# A minibinder for a GGDEF domain-containing protein

The target was a GGDEF domain-containing protein from Actinomycetota, possibly a single domain of it.

Target sequence: MKDLSEIAAQIFFVNNGEIDLLTGAIAQSRFDQIIKRDMQLSRRNQTQLVIISASLNLENYLETKNQIDLNQIKIEVESELIKTHFQLQNIFRQSDCICRISTTGFWIFLTGTDKSTGDQLLTRACDLLPSYLDLAISYQNDEDSQLDWYAQIDKLHFPK

Starting binder sequence: SKIKEDIRRTNGSPEALQRELNFMINQVAEDPDLSDEDREIIEEAREAYENGVSPREIFKEVLQ

Computed backbone of the complex, before any changes:
Amino acid sequence: MKDLSEIAAQIFFVNNGEIDLLTGAIAQSRFDQIIKRDMQLSRRNQTQLVIISASLNLENYLETKNQIDLNQIKIEVESELIKTHFQLQNIFRQSDCICRISTTGFWIFLTGTDKSTGDQLLTRACDLLPSYLDLAISYQNDEDSQLDWYAQIDKLHFPK
Amino acid sequence: SKIKEDIRRTNGSPEALQRELNFMINQVAEDPDLSDEDREIIEEAREAYENGVSPREIFKEVLQ
Repeated sequence: MKDLSEIAAQIFFVNNGEIDLLTGAIAQSRFDQIIKRDMQLSRRNQTQLVIISASLNLENYLETKNQIDLNQIKIEVESELIKTHFQLQNIFRQSDCICRISTTGFWIFLTGTDKSTGDQLLTRACDLLPSYLDLAISYQNDEDSQLDWYAQIDKLHFPK
Repeated sequence: SKIKEDIRRTNGSPEALQRELNFMINQVAEDPDLSDEDREIIEEAREAYENGVSPREIFKEVLQ
């Protein structure tokens, strides 16, 4: 019987303030700075800010595996996260910021992207990425603080 | 305070609480225009986190 919280606790999730040391994705502190500055610019330019969230669903991923050894599961999940970051780099533009925001999750910040383009990118990501990656999109409301926006994105994956 | 107001809106998973705590400690605390009250609250939260207090306990006991 697999304990998902025990598995998640074993997954390497360490950064140096700039990049995630497992995947090379942007670390949260750098991601936060980029969004903070762009939120100030978007108010002046009236442009849309968009985050796409991609989260590895451990339960669904592990259903594709016949392994019961916790150490092998750790290695395979870590390899899948590295692969996922590479896949995200191939789907999104160089101007888009890919952050490893949690043990199993990535947020992709799309700058200068309208709702139609954001929806198209989400659709493309859904078509190209494995089904065990949970994908969602969030559009920044100009009345929300950065923390308010982050809280809304978190609800896309956790409440039912 | 503004920090306490923002905290009351936060009701998330352990991962969400960790993310929001990291945001507060690292980004907000570096703002030189923070009020003395808010700066002290964030520094208490940072110290608790460095001493191994869980994010949920920090939000409950320090940041309220």

All structures and binding changes described here were predicted by computation, and none was observed in an experiment.

## Along the binder's second helix

The first design made the change E15L in helix 2 of the binder. Here E15L was predicted to lower binding relative to the starting sequence, which remained the running best. Leucine replaced a negative charge with a hydrophobic side chain, but neither sequence could be placed reliably on the target, so no contact explained the loss.

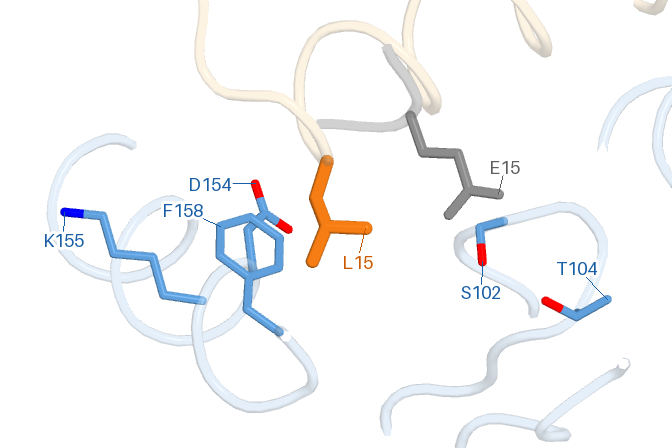
E15L near target S102, T104, D154, K155 and F158, with the old side chain in gray, the new one in orange and target residues in blue. Each close-up shows one of several predicted models, with close polar atoms joined by dashes; some don't hold up in repeat predictions, and the text doesn't count them.

The R9N/R19I/Q27R design bound the target worse, according to the prediction. It removed arginines from position 9 in helix 1 and position 19 in helix 2, and added one farther along helix 2. Its position on the target was uncertain, and the effects of the three changes could not be separated.

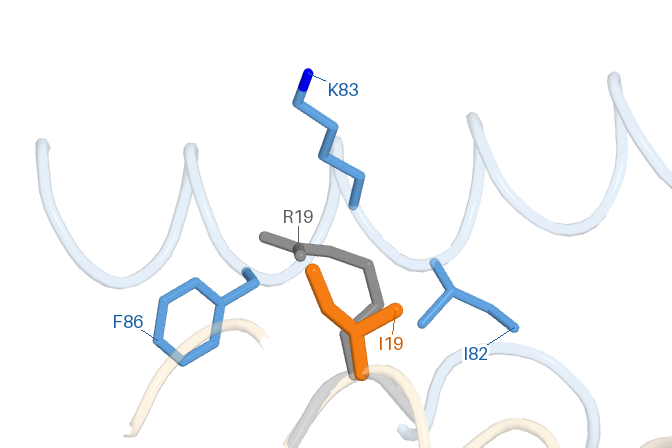
R19I near target I82, K83 and F86, with the old binder laid onto the new pose.

In terms of predicted binding, F23S made the binder inferior to the running best. A large aromatic side chain in helix 2 gave way to a small polar one, which offers less surface to bury and favors helices less. Either property might have mattered, but there was no dependable complex in which to check.

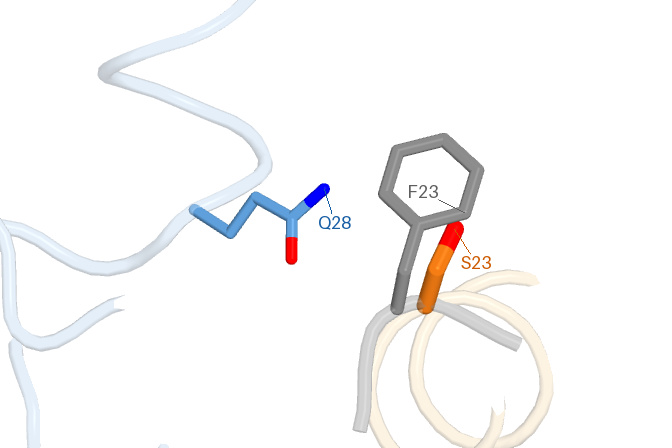
F23S beside target Q28, with the old binder superimposed on the new pose.

E15K/A16R/M24Q, all in helix 2, lowered predicted binding. The design reversed the charge at position 15, put a long cationic side chain next to it and made position 24 more polar. The added positive charge did not bring a defined binding mode.

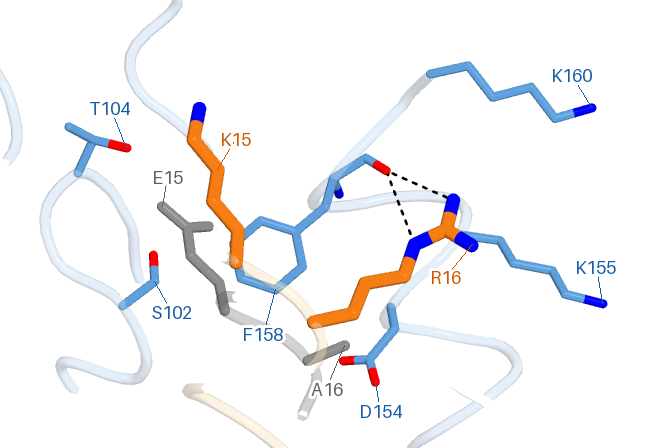
A16R and E15K near target S102, T104, D154, K155, F158 and K160.

The R19A/F23L design was expected to bind the target worse. It trimmed two large side chains a turn apart on helix 2, removing a charged group and an aromatic ring. Its placement was also unresolved, leaving the loss without a structural explanation.

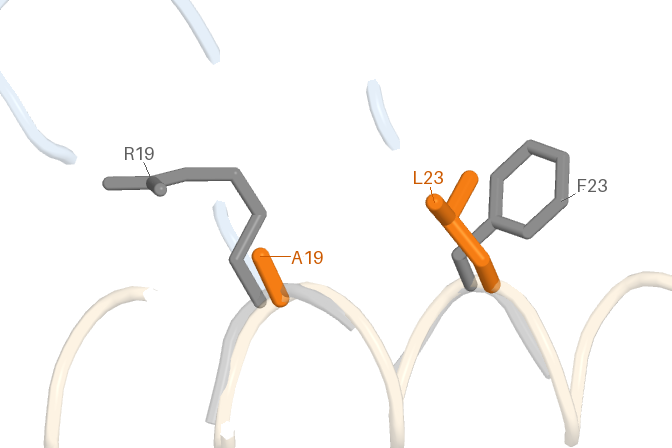
R19A and F23L, with the old binder laid onto the new pose and no target residue close enough to draw.

For modelled binding, E15K/R19H left the binder inferior to the running best. In effect it moved a positive charge one turn back along helix 2, since histidine is mostly neutral. No trustworthy contacts emerged, and the starting sequence was retained.

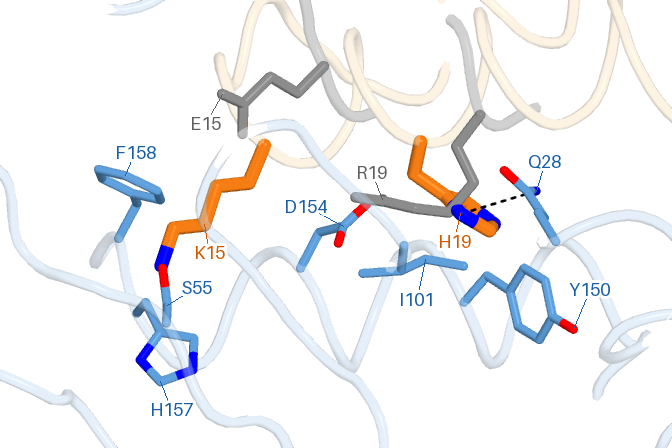
R19H and E15K among target residues including Q28, I101, Y150, D154 and F158.

E20V, also in helix 2, raised predicted binding greatly and was carried forward. The binder now took up a defined position, with its V20 against target L147. Glutamate is costly to bury beside a hydrocarbon side chain because it must shed water without finding a polar partner. Valine presumably removed that cost and offered a compatible surface, allowing the rest of the helix to settle onto the target.

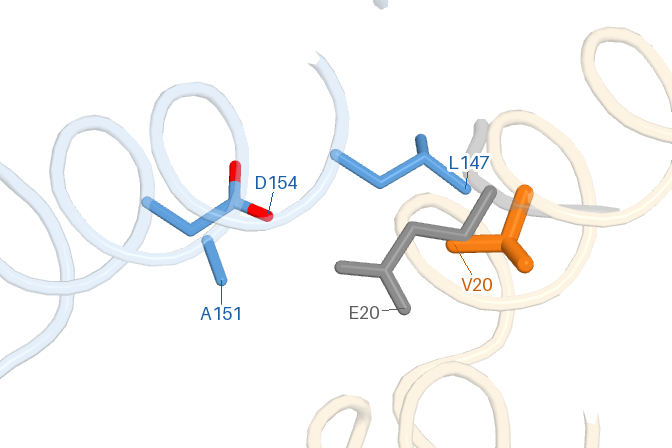
E20V with target L147, A151 and D154.

## Helix 1 and the early turns of helix 2

The E5D/E15Q/A16G design was predicted to bind far worse than the running best, now the E20V binder. Before the changes, binder E15 lay against target S102 and hydrogen-bonded to T103, including its backbone. Binder A16 grazed target D154, while E5 in helix 1 had no lasting partner. Afterwards the complex was no longer well defined. Glycine may have loosened helix 2, or glutamine may have been a weaker hydrogen-bond acceptor than glutamate, but neither change was tested alone.

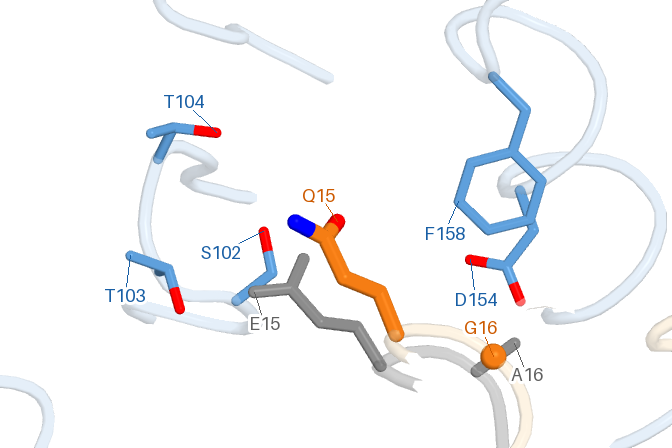
E15Q and A16G with target S102, T103, T104, D154 and F158.

In computed binding, E15R/R19H/V20P made the binder far inferior to the running best. Binder R19 had rested against target Q28, I101, W107 and Y150, with a backbone hydrogen bond to Q28 and a salt bridge to D154. Histidine has neither arginine's reach nor its dependable charge. The design also reversed the charge that had faced target T103 and replaced the valine beside target L147 with a helix-breaking proline. Any of these could have cost the binder its defined placement.

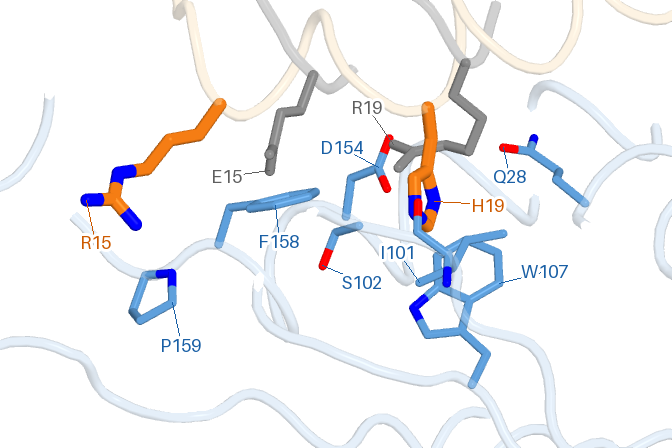
R19H and E15R among target residues including Q28, I101, S102, W107, D154 and F158.

Here R9L/R19E sharply lowered predicted binding. Binder R9 had formed a salt bridge with target D148, as R19 had with target D154. Leucine could not pair with the first aspartate, and glutamate would have brought a like charge toward the second. No reliable complex remained, consistent with this acidic stretch of the target preferring cationic partners.

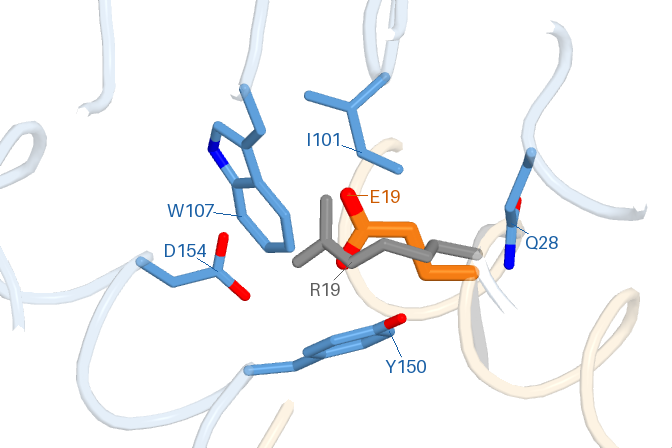
R19E laid onto the earlier design's pose, with target Q28, I101, W107, Y150 and D154.

## The loops and the ends of helix 2

The G12P/P14S/L17Q design bound far better in the prediction and became the running best, with E20V retained. Position 12 lay in the loop before helix 2 and positions 14 and 17 in the helix itself, and none held a steady contact with the target before or after.

The binder shifted, however. Its T10 came to rest on target L147 and A151, and its E15 reached target F158. Target D148 lost a salt bridge with binder K2 and its packing against binder R9, but was also relieved of the nearby negative charge of binder D6. Moving the proline may have reshaped the loop and improved the fit, although the gain could be assigned only to the three changes together.

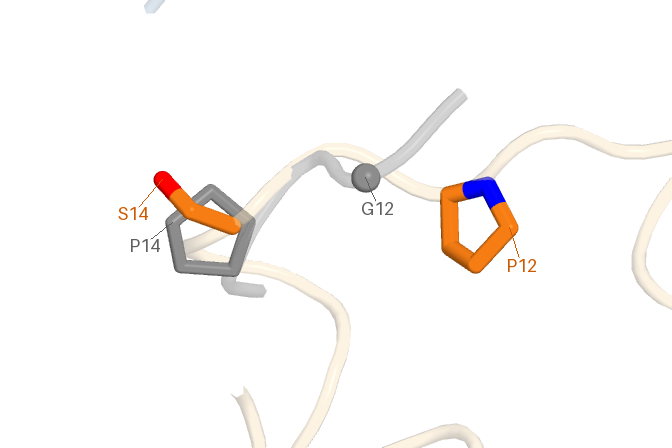
G12P and P14S, with the old binder overlaid on the new pose and no target residue within drawing range.

With respect to predicted binding, S14F/N26D/D31E made the binder inferior to this new running best. Binder N26, in helix 2, had leaned on target S29 and hydrogen-bonded to target D32, whereas D26 kept no stable contact. Aspartate lacks asparagine's amide donor and could have been repelled by D32. The binder also lay differently, with loop residue 31 brushing target N16 instead of K36, and its new F14 found no regular partner.

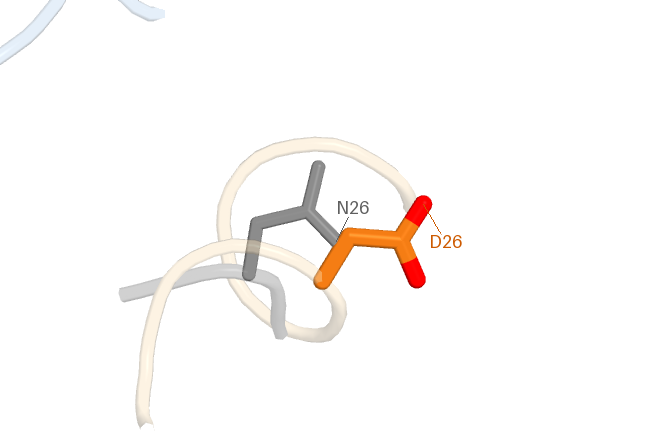
N26D, with the old binder laid onto the new pose and no target residue near enough to show.

A16H, early in helix 2, lowered predicted binding by a large margin. Histidine touched the same target residues as alanine, D154 and F158, but other contacts moved. Binder R19 lost its contact with target F158, and the hydrogen bonds from binder N26 to target D32 and from binder E30 to target Q33 disappeared, while binder Q27 came against D32. A likely reading was that the site had room for a methyl group, and that a ring disturbed the seating of the helix.

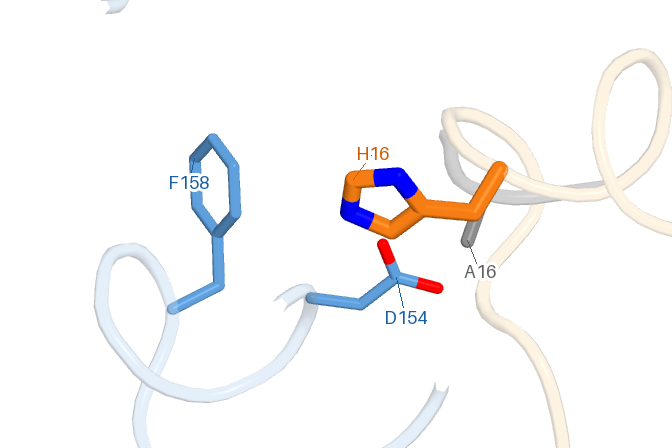
A16H with target D154 and F158.

The A29P/R56E design was computed to bind the target better, and both changes joined the running best. Neither position 29, late in helix 2, nor position 56, in helix 4, engaged the target steadily in either form. Elsewhere, binder N22 gained contact with target Q28, and binder Q27 settled against target D32 and hydrogen-bonded to its backbone. In exchange, binder N26 let go of target S29 and D32, and binder E30 lost its bond to target Q33.

Proline may have adjusted the end of the helix, though the charge reversal at position 56 could also have contributed. Because the N26 and E30 bonds vanished here too, their loss alone seemed unlikely to explain the A16H result.

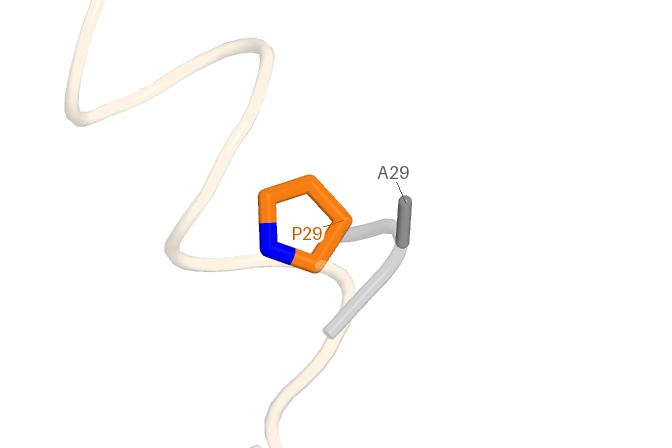
A29P, with the old binder superimposed on the new pose and no target residue close enough to appear.

## The side facing target Y150 and F158

In terms of modelled binding, E15Q/R19L/F23M left the binder far inferior to the running best. These positions formed a stripe along helix 2. Binder E15 had lain on target F158 and K160, and binder F23 on target D32, Q146, L147 and Y150. Between them, R19 had covered target I101, W107, Y150 and F158 while pairing with D154. With the charges and the ring removed together, the binder had no clear placement, suggesting that neutral side chains of broadly similar size were not enough.

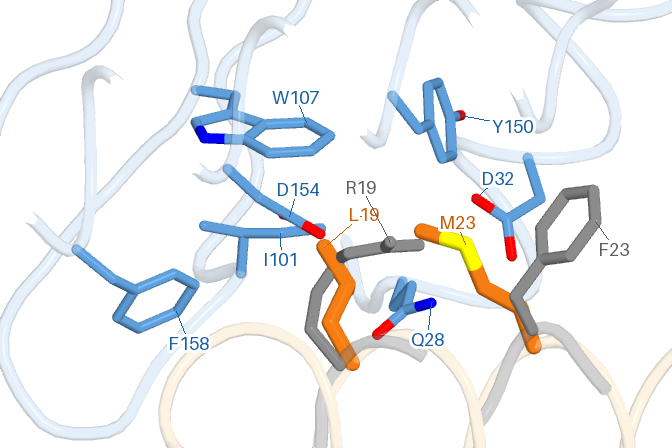
R19L and F23M laid onto the earlier design's pose, with target Q28, D32, I101, W107, Y150, D154 and F158.

On its own, F23L greatly lowered predicted binding. Leucine still reached target D32, Q146, L147 and Y150, so the identity of the partners did not explain the loss. Farther away, binder A16 parted from target F158 and binder Q27 met target Q33. The broad, flat phenylalanine ring presumably filled the space beside Y150 and L147 better than a smaller, branched side chain, which agreed with the earlier result for serine.

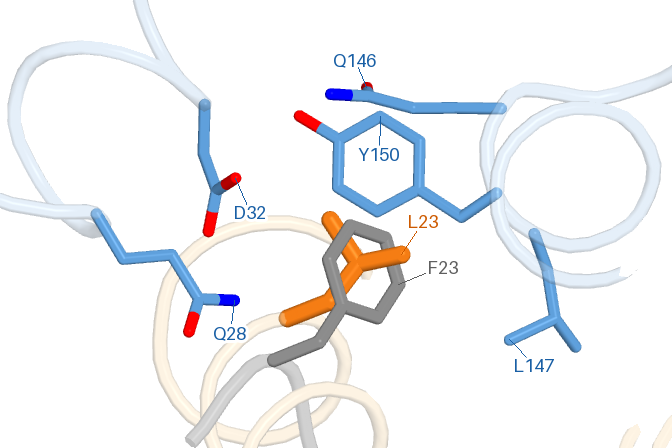
F23L with target Q28, D32, Q146, L147 and Y150.

The S13D design, altered in the loop before helix 2, was predicted to bind worse. Serine and aspartate alike only skimmed target F158, and the contact that disappeared lay some way off, between binder N22 and target Q28. The added charge may have nudged the loop and helix, but the local contacts offered no clear cause.

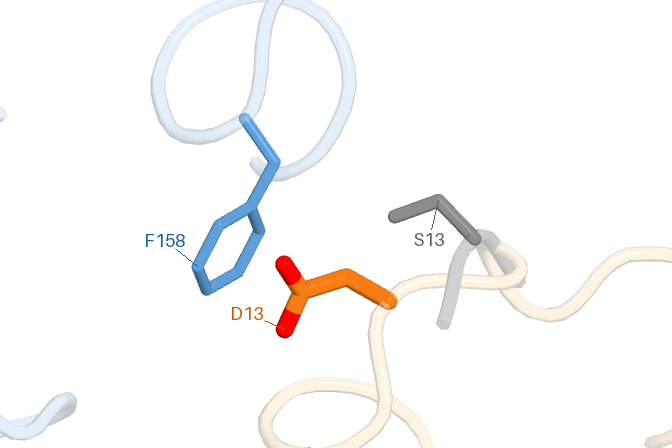
S13D beside target F158.

For expected binding, A16I/E30D made the binder far inferior to the running best. The binder adopted a different pose, in which position 16 left target D154 and F158 for target F12 and L22. Binder E30 had lightly touched target K36, whereas D30 made a backbone hydrogen bond with target E18 and sat close to its like charge. As with histidine, a bulkier residue at position 16 may not have fitted the original site, though E30D could have shared responsibility.

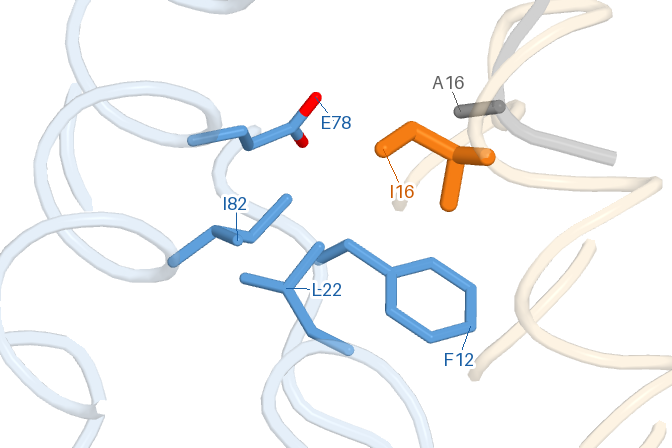
A16I near target F12, L22, E78 and I82, with the old binder laid onto the new pose.

Here R19V/E30Q lowered predicted binding steeply. Binder V19 kept the backbone hydrogen bond to target Q28 and still met I101, W107 and Y150, but it lost the salt bridge to D154 and the contact with F158. Binder residue 30 stayed in glancing contact with target K36. Binder V20 regained a contact with target L147 that the running best no longer made, and the hydrogen bond from binder Q27 moved from the backbone of target D32 to that of S29. The loss of arginine's charge and reach was the most plausible cause, although it was not isolated from E30Q.

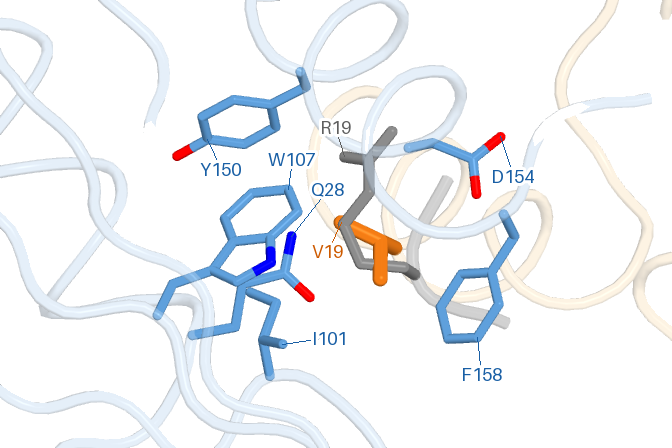
R19V with target Q28, I101, W107, Y150, D154 and F158.

## The interface as a whole

The best design overall carried G12P/P14S/L17Q/E20V/A29P/R56E. It was predicted to bind far better than the starting sequence, and its interface was modelled with confidence.

Final binder sequence: SKIKEDIRRTNPSSEAQQRVLNFMINQVPEDPDLSDEDREIIEEAREAYENGVSPEEIFKEVLQ

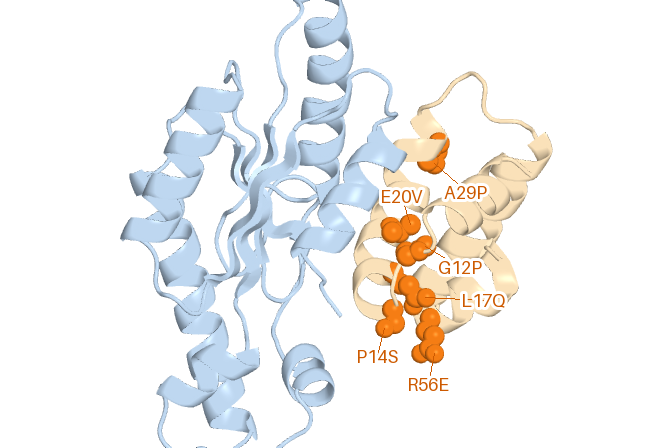
The whole final complex, with the target in pale blue, the binder in pale orange and side chains that differ from the start as orange spheres.

The predictions favored a binder that presented helix 2 to the target with arginine at position 19, phenylalanine at 23 and alanine at 16. R19 combined packing across target I101, W107, Y150 and F158 with a salt bridge to D154. Every design that replaced it fared worse, although each carried other changes as well. Single changes supported the other two preferences: leucine could not stand in for the aromatic ring beside target L147 and Y150, nor histidine for the small side chain against target D154 and F158.

Around this center, the favored design covered target L147 with binder D6, T10 and M24, and paired binder R9 with target D148. Binder E15 lay against target F158 and K160, and no design that replaced it improved. Toward the other end of the helix, the polar binder residues N22 and Q27 hydrogen-bonded to target Q28 and the backbone of target D32, respectively.

None of the retained changes was among the final steady contacts, so they seemed to work by helping existing side chains reach the target. Valine was strongly favored over glutamate at binder position 20, perhaps more for removing a charge near target L147 than for its own packing. The changes that included prolines at 12 and 29 were favored only as the groups in which they were tried. The predictions argued against an acid at binder position 13 or 20, bulk at 16, a smaller nonaromatic residue at 23, and giving up the long, positively charged side chain at 19.